Biochemist: The target is the UPF0235 protein A11Q_525 from Pseudobdellovibrionaceae, or possibly one domain of it, and the binder is a 79-residue minibinder.

Target sequence: MKLKVLIQPNAKKSEAIGLHDGAVKIKIKAPPVDGAANEALIAFISKTLSIPKKNVTILHGHTGRNKLLEIDYDANVDDVIRLLCQDR

Starting binder: SREEFDERFFKLLDTYSAAIQYFKANGFTDLLARAQAAYEELDDMSKTFETEEEYLEKQEQLDEFKAIVERLQAEGANQ

Folding the sequences together gives this model.
């Protein structure tokens, strides 16, 4: 499945905080430079959905805040958004 | 359509990222600064549209950003 995300780096903790402009807005505990935010984003998705990191790929937007993810996870987008934005 | 807009938007983000990497690797500091500024504006643009007129306006904004990166790339090729 594909998921649009909008990251907000420099957070105290990583958490999804809702929808913005059709993307899931995610606070990321990482600096906004290099691969650090990308690695933290992949780890957050992997941990929250209980899937391997290899199942989470950044397709587009590697250097920006708007990113398109490919997630190898058998669920619809609305269920994934709900899981990301809620306690499990 | 929303899908067509999203495809153009993300492809354009990747085009800017490649240009920025190239300018950074070659020490083209003026081109780098100009590309980074335009990338930030593109990455910050509102993508909300409900009418065909709003959709066409957003597509026109992508055309402008595309023209900018193409000009910067051409300038970089002539360095």
């Amino acid at each position: 499945m594909k998921l649009k995300v909008l990251i907000q780096p420099n957070a105290k903790k990583s958490e999804a905080i809702g929808l913005h402009d059709g993307a899931v807005k995610i606070k990321i505990k990482a600096p906004p430079v290099d691969g650090a935010a990308n690695e933290a984003l992949i780890a957050f998705i992997s941990k929250t959905l209980s899937i391997p990191k290899k199942n989470v790929t950044i397709l587009h937007g590697h250097t920006g805040r708007n990113k398109l993810l490919e997630i190898d996870y058998d669920a619809n987008v609305d269920d994934v958004i709900r899981l990301l934005c809620q306690d499990r | 359509s929303r899908e067509e807009f999203d495809e153009r938007f993300f492809k354009l983000l990747d085009t800017y990222s490649a240009a920025i990497q190239y300018f950074k690797a070659n020490g083209f500091t003026d081109l780098l600064a100009r590309a980074q500024a335009a990338y930030e504006e593109l990455d910050d643009m509102s993508k909300t549209f409900e009418t065909e007129e709003e959709y066409l306006e957003k597509q026109e904004q992508l055309d402008e950003f595309k023209a900018i990166v193409e000009r910067l790339q051409a300038e970089g090729a002539n360095q």

Where do they meet?

Structural biologist: The site comprises the target's Leu59 to Leu68 stretch, where a loop joins two strands, plus Lys4, His20, Asp21 and Ala23. The binder covers it with its first two helices and the following loop. All structures and outcomes here are computed, not measured.

Biochemist: The binder's Tyr39 hydrogen-bonds to target Thr63 and the Gly64 backbone. Does Y39H compromise recognition?

Structural biologist: Yes, the prediction is worse. Histidine keeps the Thr63 bond but loses Gly64, perhaps because it is shorter, and the pose shifts.

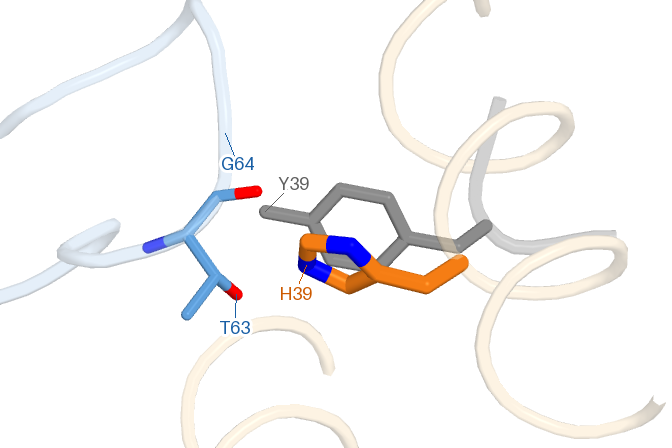
Y39H beside target Thr63 and Gly64, with the old side chain gray, the new one orange and target residues blue. Dashes in these pictures mark polar contacts in a single prediction; a bond that most other predictions lack is treated as absent in the text.

Biochemist: Binder Leu13 grazes target Asn66, and Lys47 forms a salt bridge and a backbone hydrogen bond with target Asp21. Does L13E+K47E enhance affinity?

Structural biologist: No, predicted affinity is greatly diminished, with no reliable pose. Glu47 may repel Asp21, but Glu13 could also be responsible.

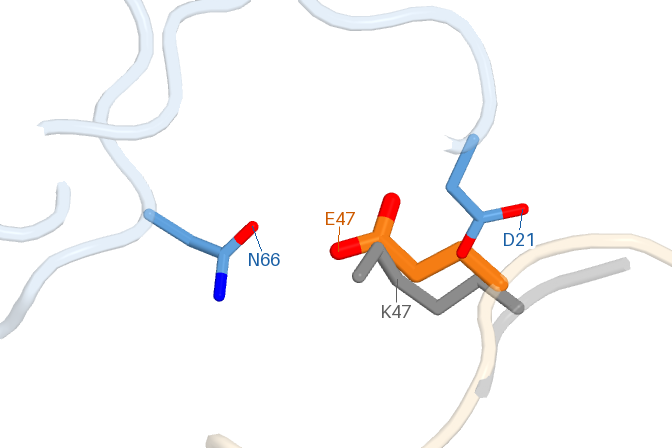
K47E overlaid on the earlier pose, near target Asp21 and Asn66.

Biochemist: Binder Phe10 lies against target Lys4, His60, Asn66, Lys67 and Leu68, while Glu40 brushes target Arg65 and Lys47 pairs with Asp21. Is F10M+E40L+K47R beneficial, detrimental or neutral?

Structural biologist: Strongly detrimental in the prediction, which finds no convincing placement. Losing the broad aromatic ring is a plausible cause, though not an isolated one.

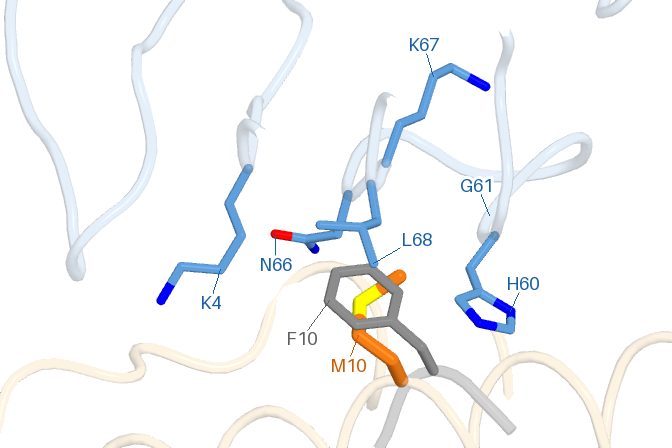
F10M among target Lys4, His60, Asn66, Lys67 and Leu68.

Biochemist: Would Y39H+K47L+E57A make the binder better? Tyr39 and Lys47 hold the target's loop and Asp21 respectively, while Glu57, in the third helix, has no steady contact.

Structural biologist: Probably, yes; it becomes the working design. His39 only skims target Thr63 and Gly64, Leu47 skims Asp21 and Asn66, and Ala57 stays clear. These contacts don't explain the gain. Since Y39H alone fares worse, the other mutations or the combination presumably account for it.

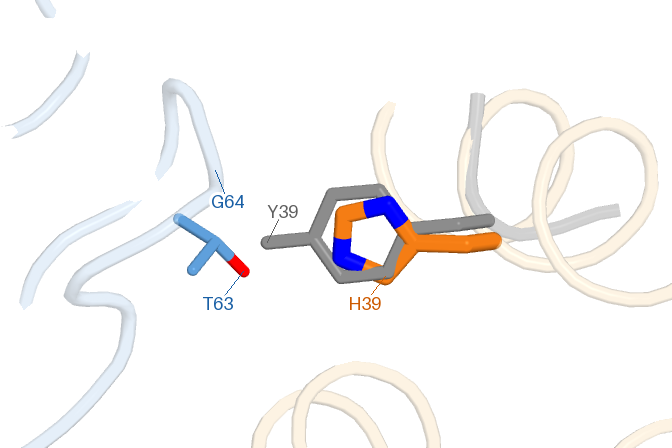
Y39H next to target Thr63 and Gly64.

Biochemist: Binder Arg2 sits near the like-charged target Lys4, and Phe10 spans the strands. Should R2V+F10I bind worse than the working design?

Structural biologist: Yes, it is predicted to be far worse, with no trustworthy pose. Branched isoleucine may fit poorly where a flat ring lay, although Val2 confounds that reading.

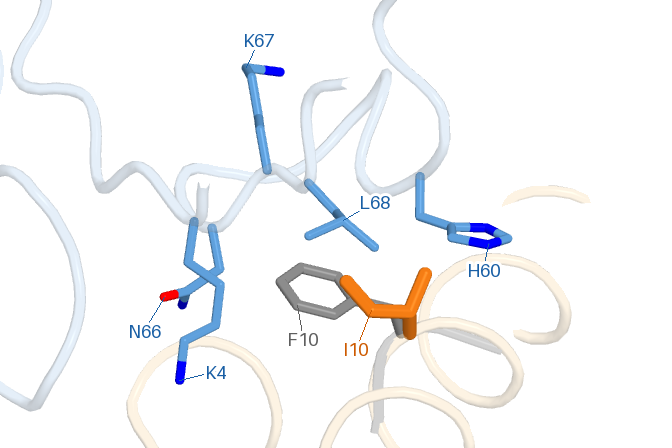
F10I superimposed on the earlier pose, with target Lys4, His60, Asn66, Lys67 and Leu68.

Biochemist: Does F10Y+S17D+L47M compromise recognition? Besides Phe10, it replaces Ser17, which hydrogen-bonds to target Thr63, and Leu47, which brushes Asp21 and Asn66.

Structural biologist: Yes, modelled recognition suffers. Tyr10 keeps the ring's contacts except Asn66. Asp17 bonds to target Thr63 and the His62 backbone, Met47's backbone bonds to Asp21, and binder Asp6 stops nestling against Lys4. The new hydrogen bonds apparently don't compensate.

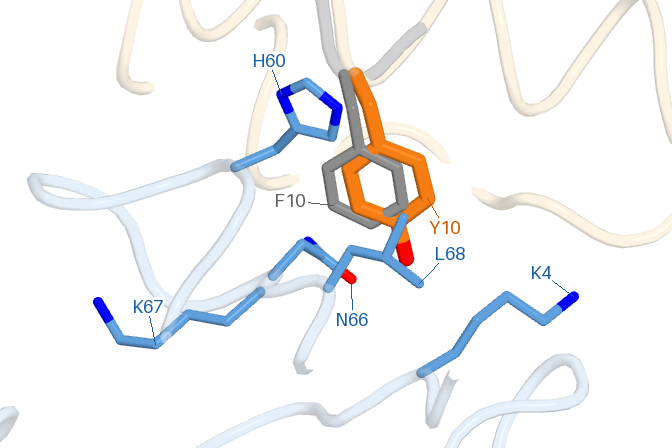
F10Y with target Lys4, His60, Asn66, Lys67 and Leu68.

Biochemist: Binder Asp43 bonds to the backbone of target Arg65 and Asn66 and forms a salt bridge with Arg65. Does changing it along with the Phe10 ring, in F10L+D43E, enhance affinity?

Structural biologist: No, computed affinity falls sharply and the placement is uncertain. Leucine lacks the flat face, and glutamate may overreach those backbone groups; either could be responsible.

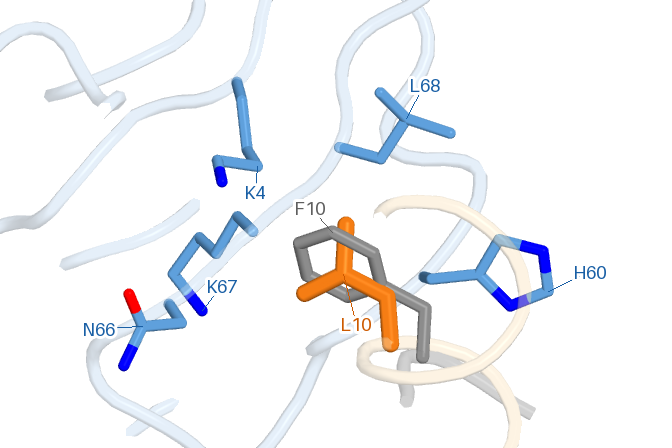
F10L amid target Lys4, His60, Asn66, Lys67 and Leu68.

Biochemist: Binder Asp6 pairs with target Lys4, Phe9 rests on Asn66, and Asp14 hydrogen-bonds to His60 and the Gly61 backbone. Which label suits D6L+F9Y+D14E?

Structural biologist: Severely detrimental, as predicted, and no dependable pose emerges. Leucine cannot form the salt bridge, and the larger residues may misfit, but their effects are inseparable.

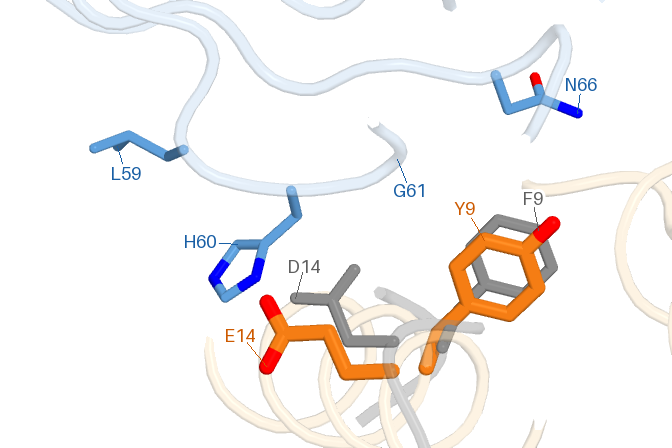
D14E and F9Y near target Leu59, His60, Gly61 and Asn66.

Biochemist: Ser46, in the binder's loop, just reaches target Asp21. Would S46G help?

Structural biologist: Probably, yes, and it joins the working design. Gly46 merely brushes target Asn66, but binder Arg2 gains a salt bridge to Asp21, His39 bonds to Thr63, and Leu47 meets Lys4. Glycine's flexibility may let its surroundings settle.

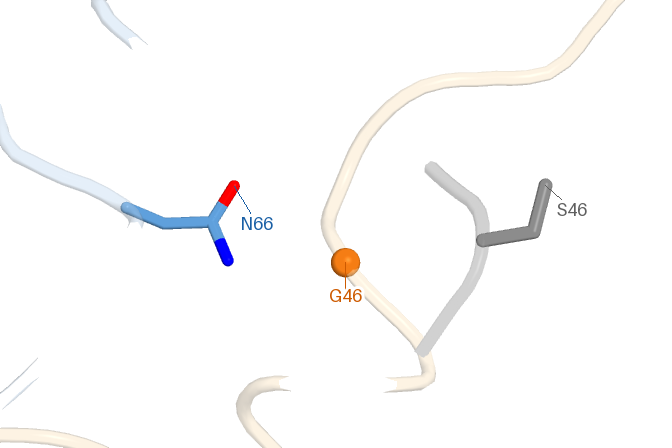
S46G near target Asn66, with the old binder laid onto the new pose.

Biochemist: Binder Glu40 and Asp44 now both pair with target Arg65, and Leu47 leans on Lys4 and Asn66. Should E40R+D44A+L47F bind worse?

Structural biologist: Yes, far worse by prediction. Phe47 adds contact with target Ala23, but Arg40 and Ala44 lose the salt bridges, and binder Asp43 loses its own. Dismantling the acidic cluster around Arg65 is the likely cost.

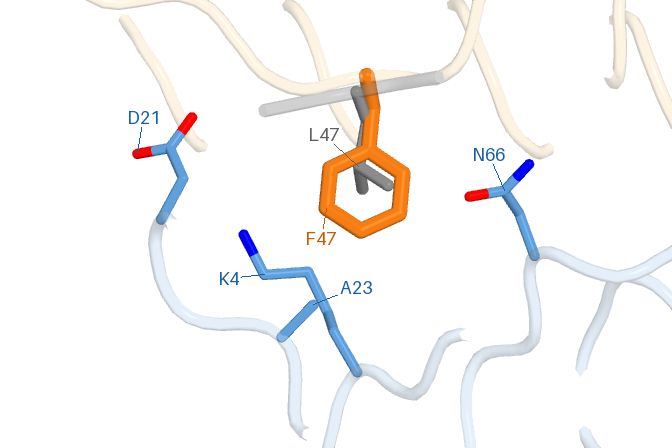
L47F with target Lys4, Asp21, Ala23 and Asn66.

Biochemist: Binder Thr48 rests against target His20 and Asp21. Does T48E compromise recognition?

Structural biologist: Yes, in the model. Glu48 bonds to Asp21 through its backbone but leaves His20, while binder His39 loses its Thr63 bond and Leu47 loses Lys4 and Asn66. An acid beside Asp21 may unsettle the loop.

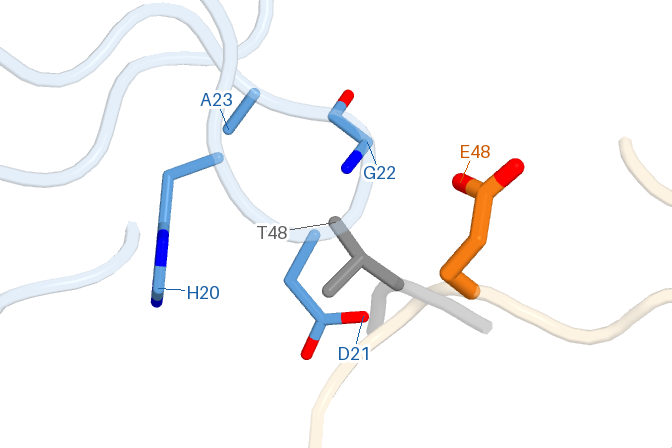
T48E beside target His20, Asp21, Gly22 and Ala23.

Biochemist: Does D44G+T48E, which also removes Asp44's salt bridge to target Arg65, enhance affinity over the working design?

Structural biologist: No, it is expected to be greatly diminished. Gly44 scarcely reaches Arg65, Glu48 bonds to the target's Gly22 backbone but sits near Asp21's like charge, and binder Leu47 and Phe49 lose contacts. The drop exceeds that of T48E alone, suggesting Asp44 matters for its charge or for helix stability.

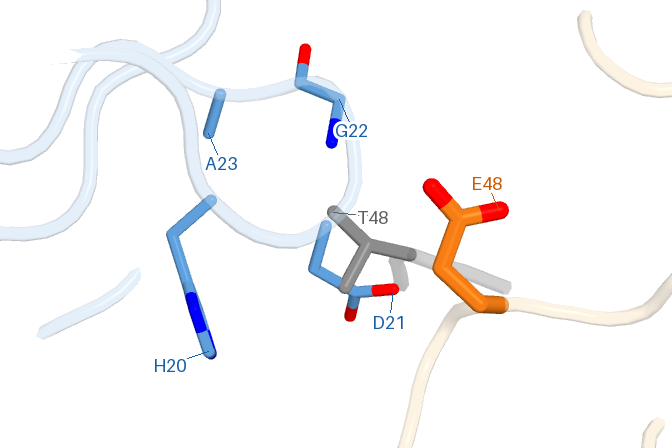
T48E alongside target His20, Asp21, Gly22 and Ala23.

Biochemist: Neither Glu7 nor Ile20 in the binder's first helix touches the target steadily. How would you label E7L+I20M?

Structural biologist: Beneficial, computationally, so both enter the working design. Leu7 grazes target His60, Met20 makes no steady contact, and Leu47 leaves Lys4. The contacts offer little explanation, and neither mutation can be credited alone.

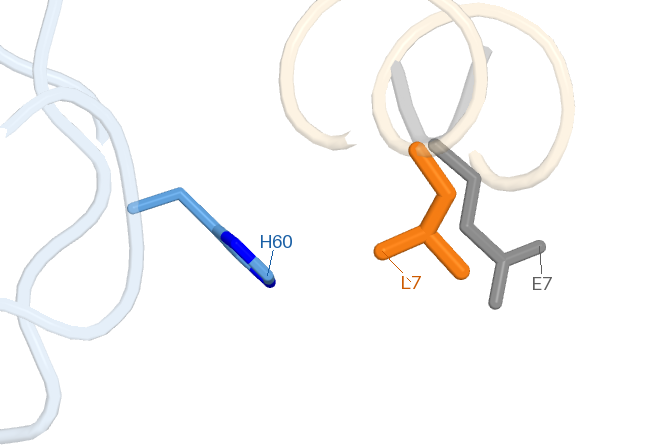
E7L near target His60.

Biochemist: Binder Phe9 lies on target Asn66. Would F9M be an improvement?

Structural biologist: Probably not; it looks far worse. Met9 has no steady contact and binder Arg2 loses target Asp21, although Leu47 and Thr48 gain hydrogen bonds to it. The rigid ring may both cover Asn66 and brace the helix.

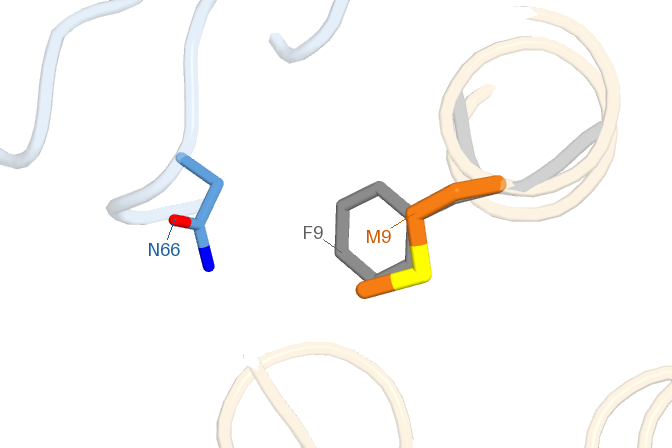
F9M near target Asn66.

Biochemist: Binder Phe49 hydrogen-bonds to target Asp21 through its backbone. Should F49K bind worse?

Structural biologist: Yes, the prediction is worse. Lys49 finds no steady partner. Binder Glu50 nears the like-charged Asp21, Arg2 loses its salt bridge, Thr48 leaves His20, and Leu47 trades Asn66 for Lys4. Phenylalanine perhaps helps shape this loop.

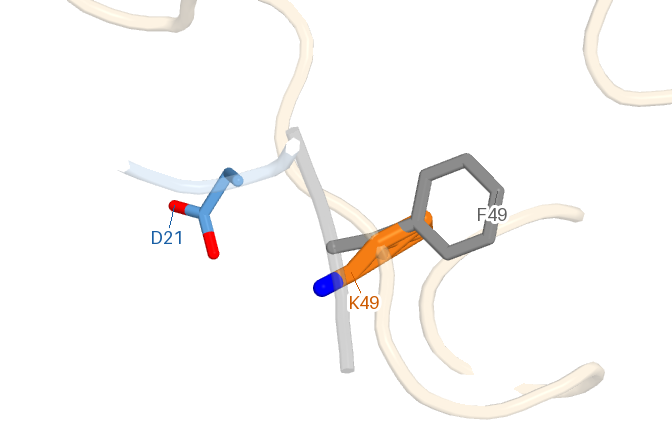
F49K near target Asp21.

Biochemist: Binder Phe10 now covers target His60, Asn66, Lys67 and Leu68. Does F10R compromise recognition?

Structural biologist: Yes, severely in the prediction, leaving no credible pose. This mutation isolates the position: a flexible cation probably suits neither Leu68 nor the nearby lysines.

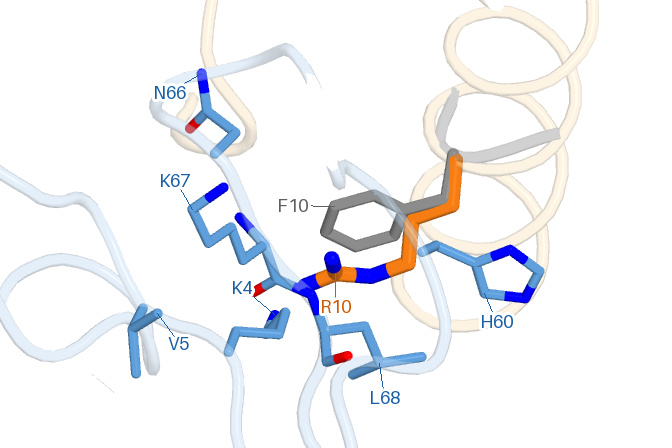
F10R laid onto the earlier pose, with target Lys4, His60, Asn66, Lys67 and Leu68.

Biochemist: Binder Arg2 lies near target Lys4 while forming a salt bridge and hydrogen bond with Asp21. Does R2Q enhance affinity?

Structural biologist: No, predicted affinity is diminished. Gln2 only brushes Lys4. Binder Thr48 gains a bond to Asp21 but leaves His20, and Leu47 and Phe49 lose contacts. Attraction to Asp21 seems to outweigh repulsion from Lys4.

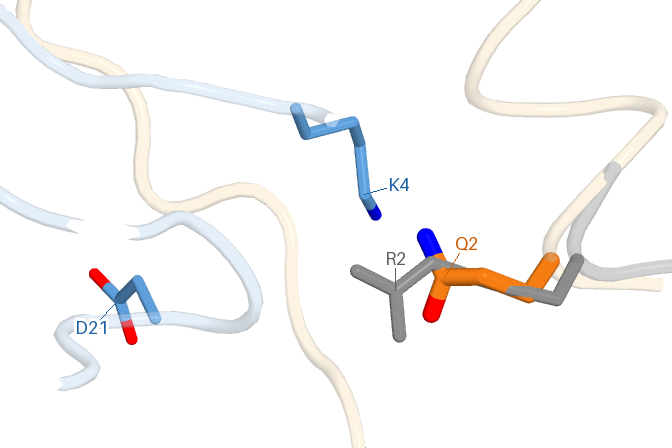
R2Q with target Lys4 and Asp21.

Biochemist: Which design is best overall?

Structural biologist: The one carrying E7L+I20M+Y39H+S46G+K47L+E57A. It is predicted to be far better than the start, with a confidently modelled interface.

Final binder: SREEFDLRFFKLLDTYSAAMQYFKANGFTDLLARAQAAHEELDDMGLTFETEEEYLAKQEQLDEFKAIVERLQAEGANQ

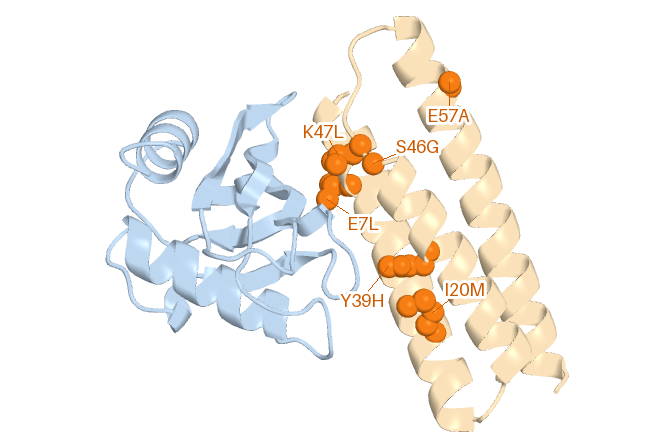
The final complex, target pale blue and binder pale orange, with side chains that differ from the start as orange spheres.

Biochemist: So what does this target want from a binder?

Structural biologist: The predictions favor phenylalanine at binder positions 9 and 10, covering target Asn66 and the strand surface around His60 and Leu68. They favor acids at 40, 43 and 44 around target Arg65, with Asp43 also gripping the backbone. Binder Asp6 pairs with target Lys4, Asp14 bonds to His60, and Ser17 and His39 bond to Thr63, though their individual worth is less certain.

Near target Asp21, they favor arginine at binder position 2 and a loop of Gly46, Leu47, Thr48 and Phe49. They argue against removing either ring in the first helix, stripping the acids facing Arg65, or placing glutamate beside Asp21.